# Side-chain changes in an antibody Fv designed against a nucleoside phosphorylase

Target, pyrimidine/purine nucleoside phosphorylase from Geotalea uraniireducens: MSEFKNVTIIREANVYFNGGVTSRTIIFDSGCKKTLGVMMPGDYEFNTGSAELMEILSGDLDVLLPGADSWQTIKGGESFDVPANAAFKLKVKSLTDYCCSFLD

Starting Fv: VH: QVQLQQSGPRLVRPSQTLSLTCAISGDSVSNQFYEWSWIRQSPSRGLEWLGRTYNNPPSKNDYAVSVKSRITVNPDTSRNQFTLQLNSVTPEDTALYYCARANRGPFQSSFGPFDYWGQGTLVTVSS VL: QSALTQPASVSGSPGQSITISCTGTSSDDGRLLLVNWYQQHPDKAPKVLLYEVSKRPSGVSSRFSGSKSGNTASLTISGLQAEDQADYHCSSLGSNYRLVFGGGTKLTVL

In silico complex, binder last:
């Protein structure tokens, strides 16, 4: 899906790693939320609260998921899931555009 | 496992400053993926969010309109805690005070529910 | 006055289903954005039951469900049990990144 219609956008940006990772929060009429953001090249570590679907709209990164033995390459048009209450690592190789959805 | 342990005086006189401390174990107050709030509860007002501190470079605070002229919430990384200071208290500030954590990670967005709470501190404001 | 209105009390018998409402007001604080529900037993801190209207954290029974229609969010408890007797609070995102709680609802299980 290339567009979101009739949403509330929280104007304050979420800013992490001194600007290396940024997002804006999008709230839908149903009451759920997503984030739209950008990641600059770099190495990052994150923790999840809820489970997440990461959609990579464009870019090139490697992800190390919880419990995984090896890194997985993810490119634009692809996605990956991250379980709730877990840590994961990213090696962002090029400027990356993403959408994050929060799962149950 | 994250735990929030509160401390502070239980009796404060009118016009003085109410000061409470929330000590954190199992996480860091400087963790950029969480925000740290104070919430109070009274029979007449129910639960009332007072304010929070978080790192959204630089460190930031948001405060409820009802108290913003009197409140300060400060993180203390060396002791891994955060404090509430509420100036010029009146008997209407008598309440059960809680500290609480909420998620704000880049993929989890701000404004998640409060997942860990302190044990509560009942503060009475009276002469 | 809270921007979110809850009934002061609700009662039900074991096995029944009950619903607790959280109604927004006309102010910017009453828009019911990112509605959460908390359960609070006597002398204990609140515990999250639902977030983002209907999402249930791990460990919360499927007997608890949430919905939103128009300017009202609802918490439904099916198969009511004695341990469900507690206070229930809704919250939402208000103006200027502030958080708002409803007045709370006391549930009595008869």
């Amino acid at each position: 899906m290339s567009e979101f219609k009739n949403v509330t956008i929280i104007r304050e940006a979420n800013v992490y790693f001194n600007g290396g990772v940024t997002s804006r929060t999008i709230i839908f009429d149903s009451g759920c939320k997503k984030t739209l953001g950008v990641m600059m090249p770099g190495d990052y570590e994150f923790n999840t609260g809820s489970a997440e679907l990461m959609e990579i709209l464009s870019g090139d990164l490697d992800v190390l998921l919880p419990g995984a033995d090896s890194w997985q390459t993810i490119k634009g048009g692809e996605s990956f899931d991250v379980p709730a209450n877990a840590a994961f690592k990213l090696k962002v190789k090029s400027l990356t555009d993403y959408c994050c959805s929060f799962l149950d | 496992q994250v735990q929030l342990q509160q401390s502070g005086p239980r009796l404060v006189r009118p016009s003085q400053t109410l000061s409470l401390t929330c000590a954190i174990s199992g996480d860091s107050v400087s963790n950029q993926f969480y925000e740290w709030s104070w919430i109070r509860q009274s029979p007449s007002r129910g639960l009332e969010w007072l304010g929070r501190t978080y790192n959204n470079p630089p460190s930031k605070n948001d405060y409820a309109v009802s108290v913003k002229s009197r409140i300060t919430v400060n993180p203390d990384t060396s002791r891994n805690q955060f404090t509430l200071q509420l100036n010029s208290v009146t008997p209407e500030d008598t309440a059960l005070y809680y500290c609480a954590r909420a998620n704000r990670g880049p993929f989890q967005s701000s404004f998640g529910p409060f997942d860990y709470w302190g044990q509560g501190t009942l503060v009475t404001v009276s002469s | 006055q809270s921007a979110l209105t809850q009934p002061a009390s609700v009662s039900g018998s074991p096995g029944q289903s009950i619903t607790i409402s959280c109604t927004g007001t006309s102010s910017d604080d009453g828009r019911l954005l990112l509605v959460n529900w908390y359960q609070q037993h006597p002398d204990k801190a609140p515990k999250v039951l639902l977030y983002e209207v209907s999402k249930r954290p791990s460990g919360v029974s499927s007997r608890f469900s949430g919905s939103k229609s128009g300017n009202t969010a609802s918490l439904t408890i099916s198969g009511l049990q004695a341990e469900d007797q507690a206070d229930y609070h809704c919250s939402s995102l208000g103006s200027n990144y502030r958080l708002v709680f409803g007045g709370g609802t006391k549930l009595t299980v008869l």

The site lies mostly on β-strands. Heavy CDR-H3 reaches into a largely hydrophobic pocket lined by target F46, E52, M54, F88, Y98 and C100. The other heavy loops meet the stretch from E12 to F17, while the light chain contacts residues including I10, I27 and K33.

Antibody residues are marked heavy or light, and unmarked residues belong to the target. Numbering is sequential along each chain. All structures and binding outcomes are computed, and experiments might show something different.

## 1. Heavy P57G

Heavy P57, in CDR-H2, rests against V15. With glycine here, the design is predicted to bind slightly better and becomes the baseline, the best design so far, on which subsequent changes are made.

Glycine only grazes V15. Elsewhere, light Y51 gains a hydrogen bond to S50 and light R31 loses one to T8. The local contacts do not explain the gain, though removing proline may let the loop relax.

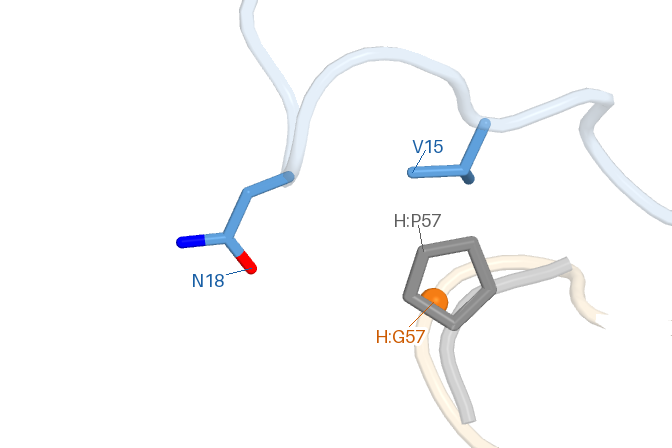
Heavy P57G near V15 and N18, with the old side chain in gray, the new in orange and target residues in blue. These views use one predicted model apiece and draw its polar contacts as dashes; some don't hold up in repeat predictions, and the text doesn't count them.

## 2. Heavy N56L and heavy F107R

Heavy N56 hydrogen-bonds to the backbone of A13 and V15, while heavy F107 sits among M39, F46, E52, M54, F88, Y98 and C100. The variant is predicted to bind far worse, and the baseline stands.

Leucine loses the backbone bonds. Arginine stays in the pocket and forms a salt bridge with E52, which may not repay the cost of burying a charge among nonpolar groups. This step cannot apportion the loss between the changes.

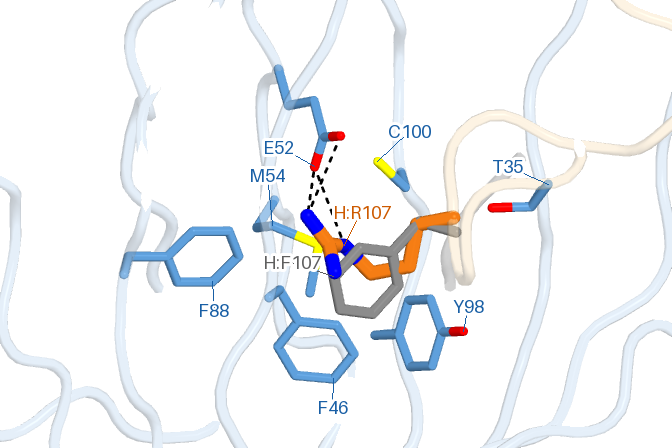
Heavy F107R among F46, E52, M54, F88, Y98 and C100.

## 3. Heavy Q108S

Heavy Q108, in CDR-H3, lies against F102. Shortening it to serine leaves predicted binding about the same, so the change is not kept.

Serine still touches F102 and adds a hydrogen bond to E52. A new polar bond can be worth little when it merely replaces bonds to water, which may be the case here.

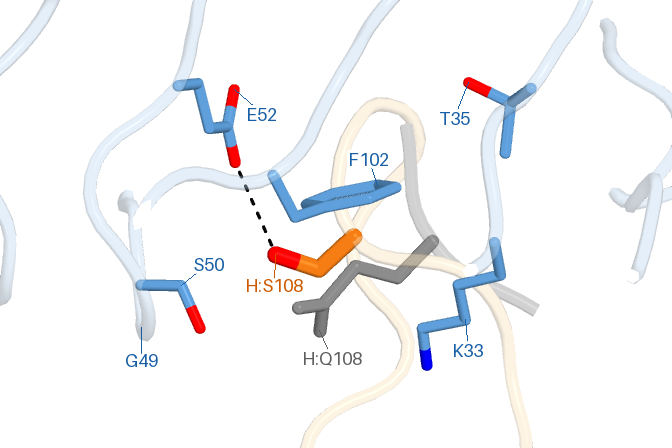
Heavy Q108S with K33, S50, E52 and F102.

## 4. Heavy P106F and light V53H

Heavy P106 sits against Y16 and F46, and light V53, in CDR-L2, touches G31. This pair is predicted to bind worse than the baseline and is set aside.

Phenylalanine leaves Y16 and contacts F46, N47, T48, E52 and F88, while heavy R104 loses its backbone bond to Y16. Histidine keeps G31 and bonds to the S30 backbone. The larger ring may displace CDR-H3, although neither change is tested alone.

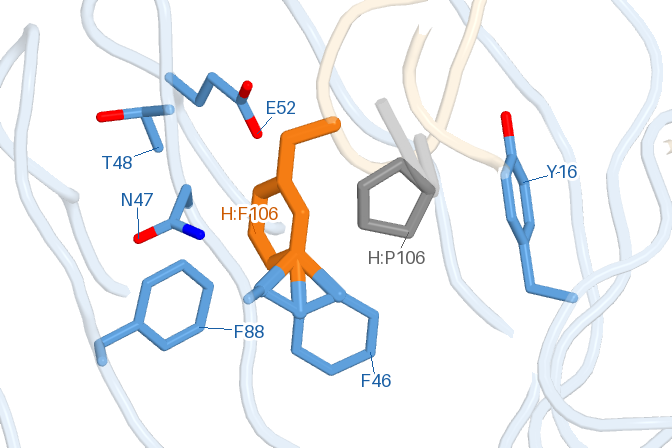
Heavy P106F with Y16, F46, N47, T48, E52 and F88.

## 5. Heavy F107W

Heavy F107 occupies the pocket around F46, M54, F88 and Y98. With tryptophan, the design is predicted to bind about as well as the baseline, which retains phenylalanine.

Tryptophan additionally reaches V21, L90 and F102 and hydrogen-bonds to E52, but heavy P106 loses contact with Y16. The pocket appears to accept a larger aromatic group, perhaps at some cost to neighboring contacts.

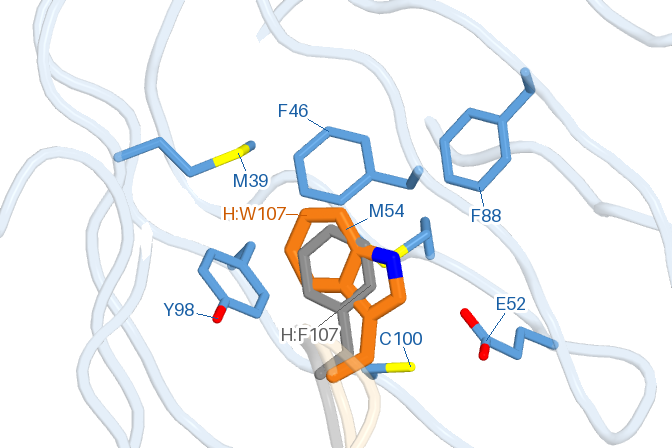
Heavy F107W among M39, F46, E52, M54, F88 and Y98.

## 6. Heavy K60R and heavy Q108F

Heavy K60, in CDR-H2, forms a salt bridge with E12, and heavy Q108 touches F102. Slightly worse binding is predicted, and both changes are dropped.

Arginine preserves the salt bridge. Phenylalanine lies against G49 and S50 instead of F102, with its backbone bonded to E52, and light Y51 loses its bond to S50. Crowding near S50 is a plausible cause, but arginine could also contribute.

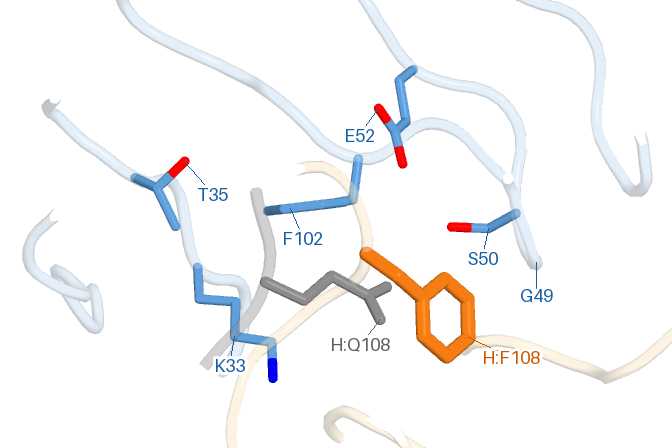
Heavy Q108F with G49, S50, E52 and F102.

## 7. Heavy G105S and heavy S109G

In CDR-H3, the backbone of heavy G105 bonds to Y16, while heavy S109 touches T25 and bonds to K33. Together the changes yield a design that is predicted to bind better, and it becomes the baseline.

The new serine keeps the Y16 bond, and the new glycine only brushes T25, K33 and T35. Hydrogen bonds appear from the heavy P106 backbone to Y98, from heavy Q108 to E52 and from heavy Q32 to the V15 backbone, although light E52 loses its salt bridge with K33. The pair probably helps by letting the loop settle differently.

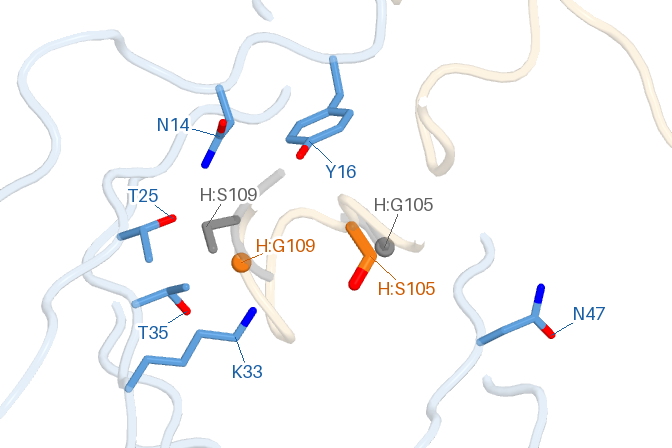
Heavy S109G and heavy G105S with Y16, T25, K33 and T35.

## 8. Heavy Q32W and heavy P106R

Heavy Q32, in CDR-H1, touches Y16 and bonds to the backbone of V15 and F17. Heavy P106 now nestles against Y16, V21 and F46, with its backbone bonded to S23, T35 and Y98. The prediction is for far worse binding, and neither change is kept.

Tryptophan contacts Y16, F17 and N18 without glutamine's hydrogen bonds. Arginine forms a salt bridge with E52 and bonds to the N47 backbone, but gives up proline's backbone bonds. Lost anchoring at either position could explain the result.

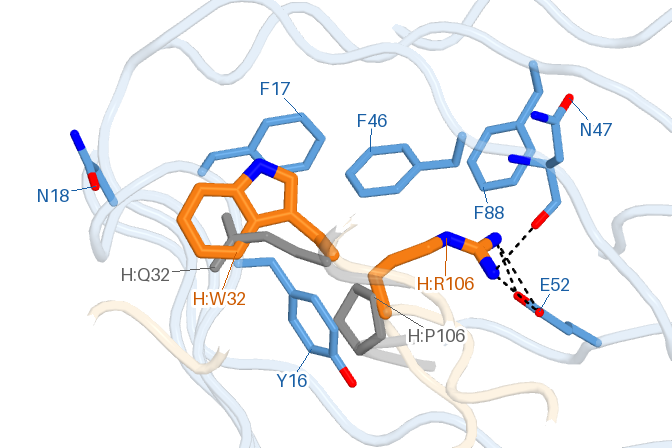
Heavy P106R and heavy Q32W with Y16, F17, N18, F46, N47 and E52.

## 9. Heavy N56L

Heavy N56, which touches V15 and bonds to the backbone of A13 and V15, is now changed alone. The leucine variant is predicted to bind worse, so asparagine stays.

Leucine rests against E12 and has no polar side-chain group to offer the target backbone. Some CDR-H3 hydrogen bonds also disappear. The amide therefore seems important, and its removal probably contributes to the loss in step 2.

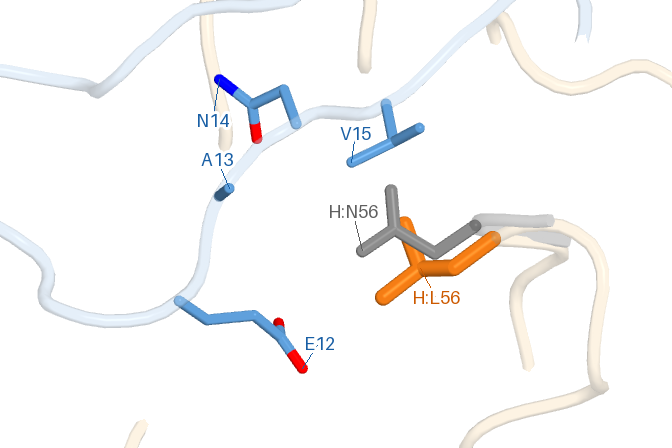
Heavy N56L beside E12, A13, N14 and V15.

## 10. Heavy P106Q and light Y51T

Heavy P106 contacts Y16, V21 and F46, and the framework residue light Y51 bonds to S50. The resulting design is predicted to bind worse and is discarded.

Glutamine keeps Y16 and F46 but loses V21 and the backbone bonds to S23, T35 and Y98. Threonine makes no lasting target contact. As in steps 4 and 8, proline may be holding the loop in a useful shape, though each of its replacements comes with another change.

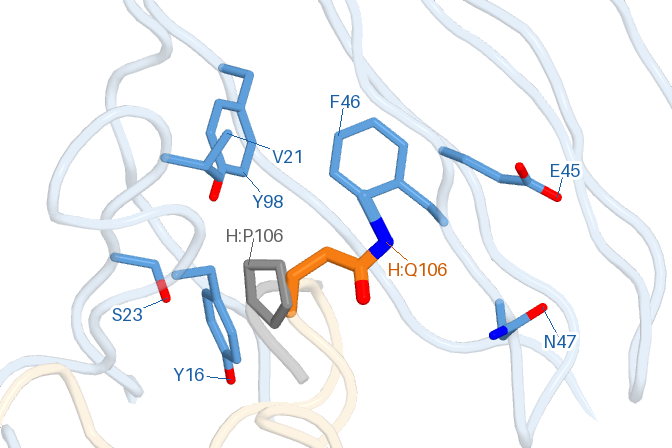
Heavy P106Q with Y16, V21, S23, F46 and Y98.

## 11. Light Y97G

Light Y97, in CDR-L3, covers I10 and E12 and bonds to the E12 backbone. Predicted binding is essentially unchanged without this side chain, and the baseline keeps tyrosine.

Glycine has no persistent contact with the target. Contacts gained elsewhere, including heavy S110 with N14 and light L33 with I27, may compensate, or the tyrosine may simply contribute little.

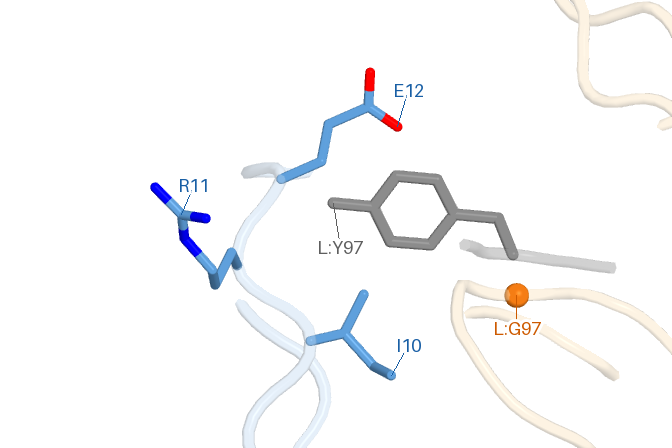
Light Y97G beside I10, R11 and E12.

## 12. Heavy Q32E and heavy G112N

Heavy Q32 lies against Y16 and bonds to the backbone of V15 and F17, while heavy G112, in CDR-H3, scarcely reaches K33. This variant is predicted to bind slightly better, and both changes enter the baseline.

Glutamate retains the Y16 contact and the F17 bond but not the V15 bond. Asparagine adds a hydrogen bond to K33. That bond is a plausible source of the small gain, although its effect cannot be separated from glutamate's.

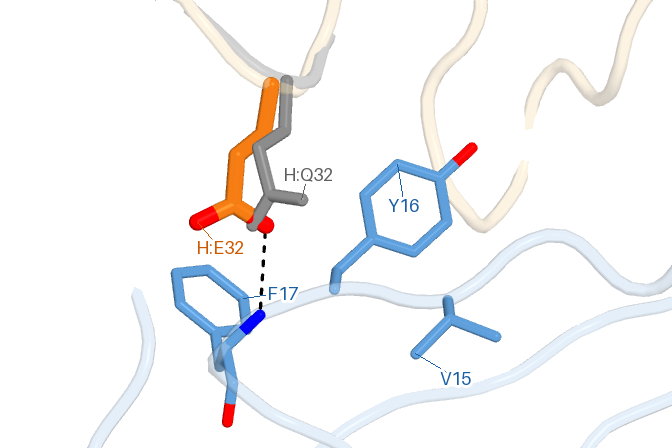
Heavy Q32E beside V15, Y16 and F17.

## 13. Heavy S110G and light K55R

Heavy S110 bonds to T25 and K33 through its backbone and to T25 through its hydroxyl. Light K55, in CDR-L2, makes only glancing contact with F102 and D104. The design is predicted to bind much like the baseline and is not adopted.

Glycine keeps only the K33 bond, whereas arginine lies against F102 and forms a salt bridge with D104. The loss and gain may cancel, or both may be small.

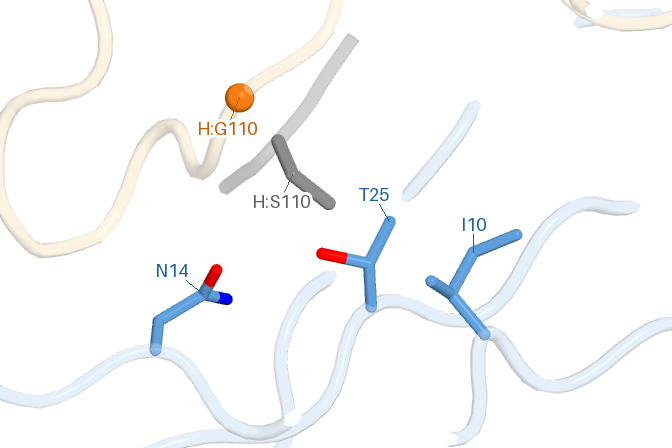
Heavy S110G with I10, N14 and T25.

## 14. Heavy P58L and heavy S59R

Neither heavy P58 nor heavy S59, both in CDR-H2, consistently touches the target. No appreciable difference in binding is predicted, and the baseline stands.

The new side chains also stay clear of the target, which probably explains the neutral result.

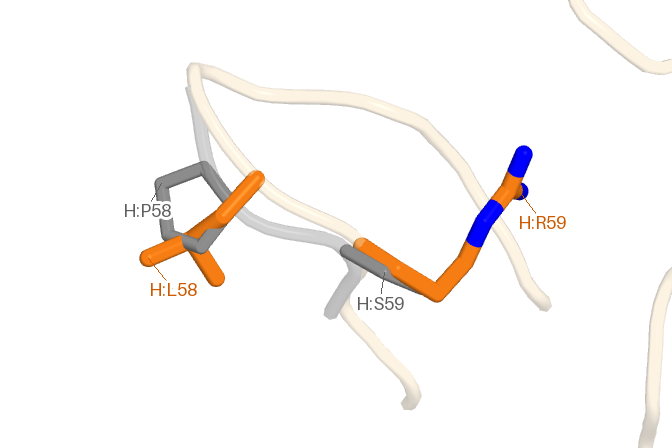
Heavy P58L and heavy S59R, with no target residue near enough to be drawn.

## The resulting design

Best design overall: VH: QVQLQQSGPRLVRPSQTLSLTCAISGDSVSNEFYEWSWIRQSPSRGLEWLGRTYNNGPSKNDYAVSVKSRITVNPDTSRNQFTLQLNSVTPEDTALYYCARANRSPFQGSFNPFDYWGQGTLVTVSS VL: QSALTQPASVSGSPGQSITISCTGTSSDDGRLLLVNWYQQHPDKAPKVLLYEVSKRPSGVSSRFSGSKSGNTASLTISGLQAEDQADYHCSSLGSNYRLVFGGGTKLTVL

This design, from step 12, carries heavy Q32E, P57G, G105S, S109G and G112N, with the light chain unchanged. It is predicted to bind far better than the starting Fv, and its interface is modelled with confidence.

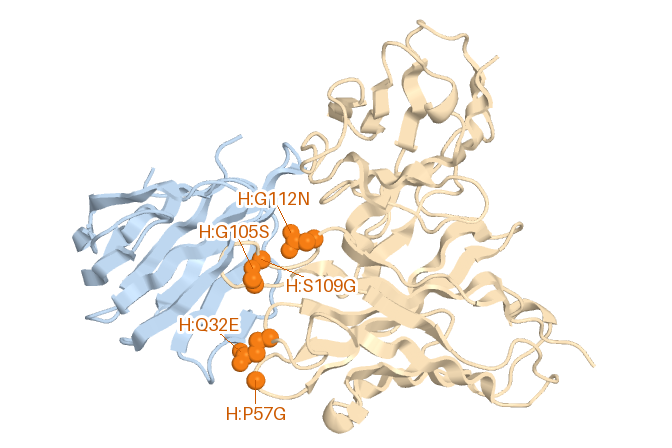
The final complex, with the target in pale blue, the Fv in pale orange and side chains that differ from the start as orange spheres.

## What this target wants from a binder

The predictions favor an interface centered on CDR-H3, with an aromatic residue at heavy 107 in the pocket and proline at heavy 106 against Y16, V21 and F46. Along the neighboring stretch, they favor asparagine at heavy 56 for bonding to the A13 and V15 backbone. The best design also keeps heavy F33 against Y16, F17 and F46, and a positive charge at heavy 60 beside E12.

Predicted gains come from small or polar residues around this core: glycine at heavy 57, serine at heavy 105 paired with glycine at heavy 109, and glutamate at heavy 32 paired with asparagine at heavy 112. Light 97 and heavy 58 and 59 tolerate the changes tried.

The predictions argue against leucine at heavy 56. On the weaker evidence of paired changes, they also disfavor larger side chains at heavy 106 and arginine at heavy 106 or 107, even when it forms a salt bridge with target E52.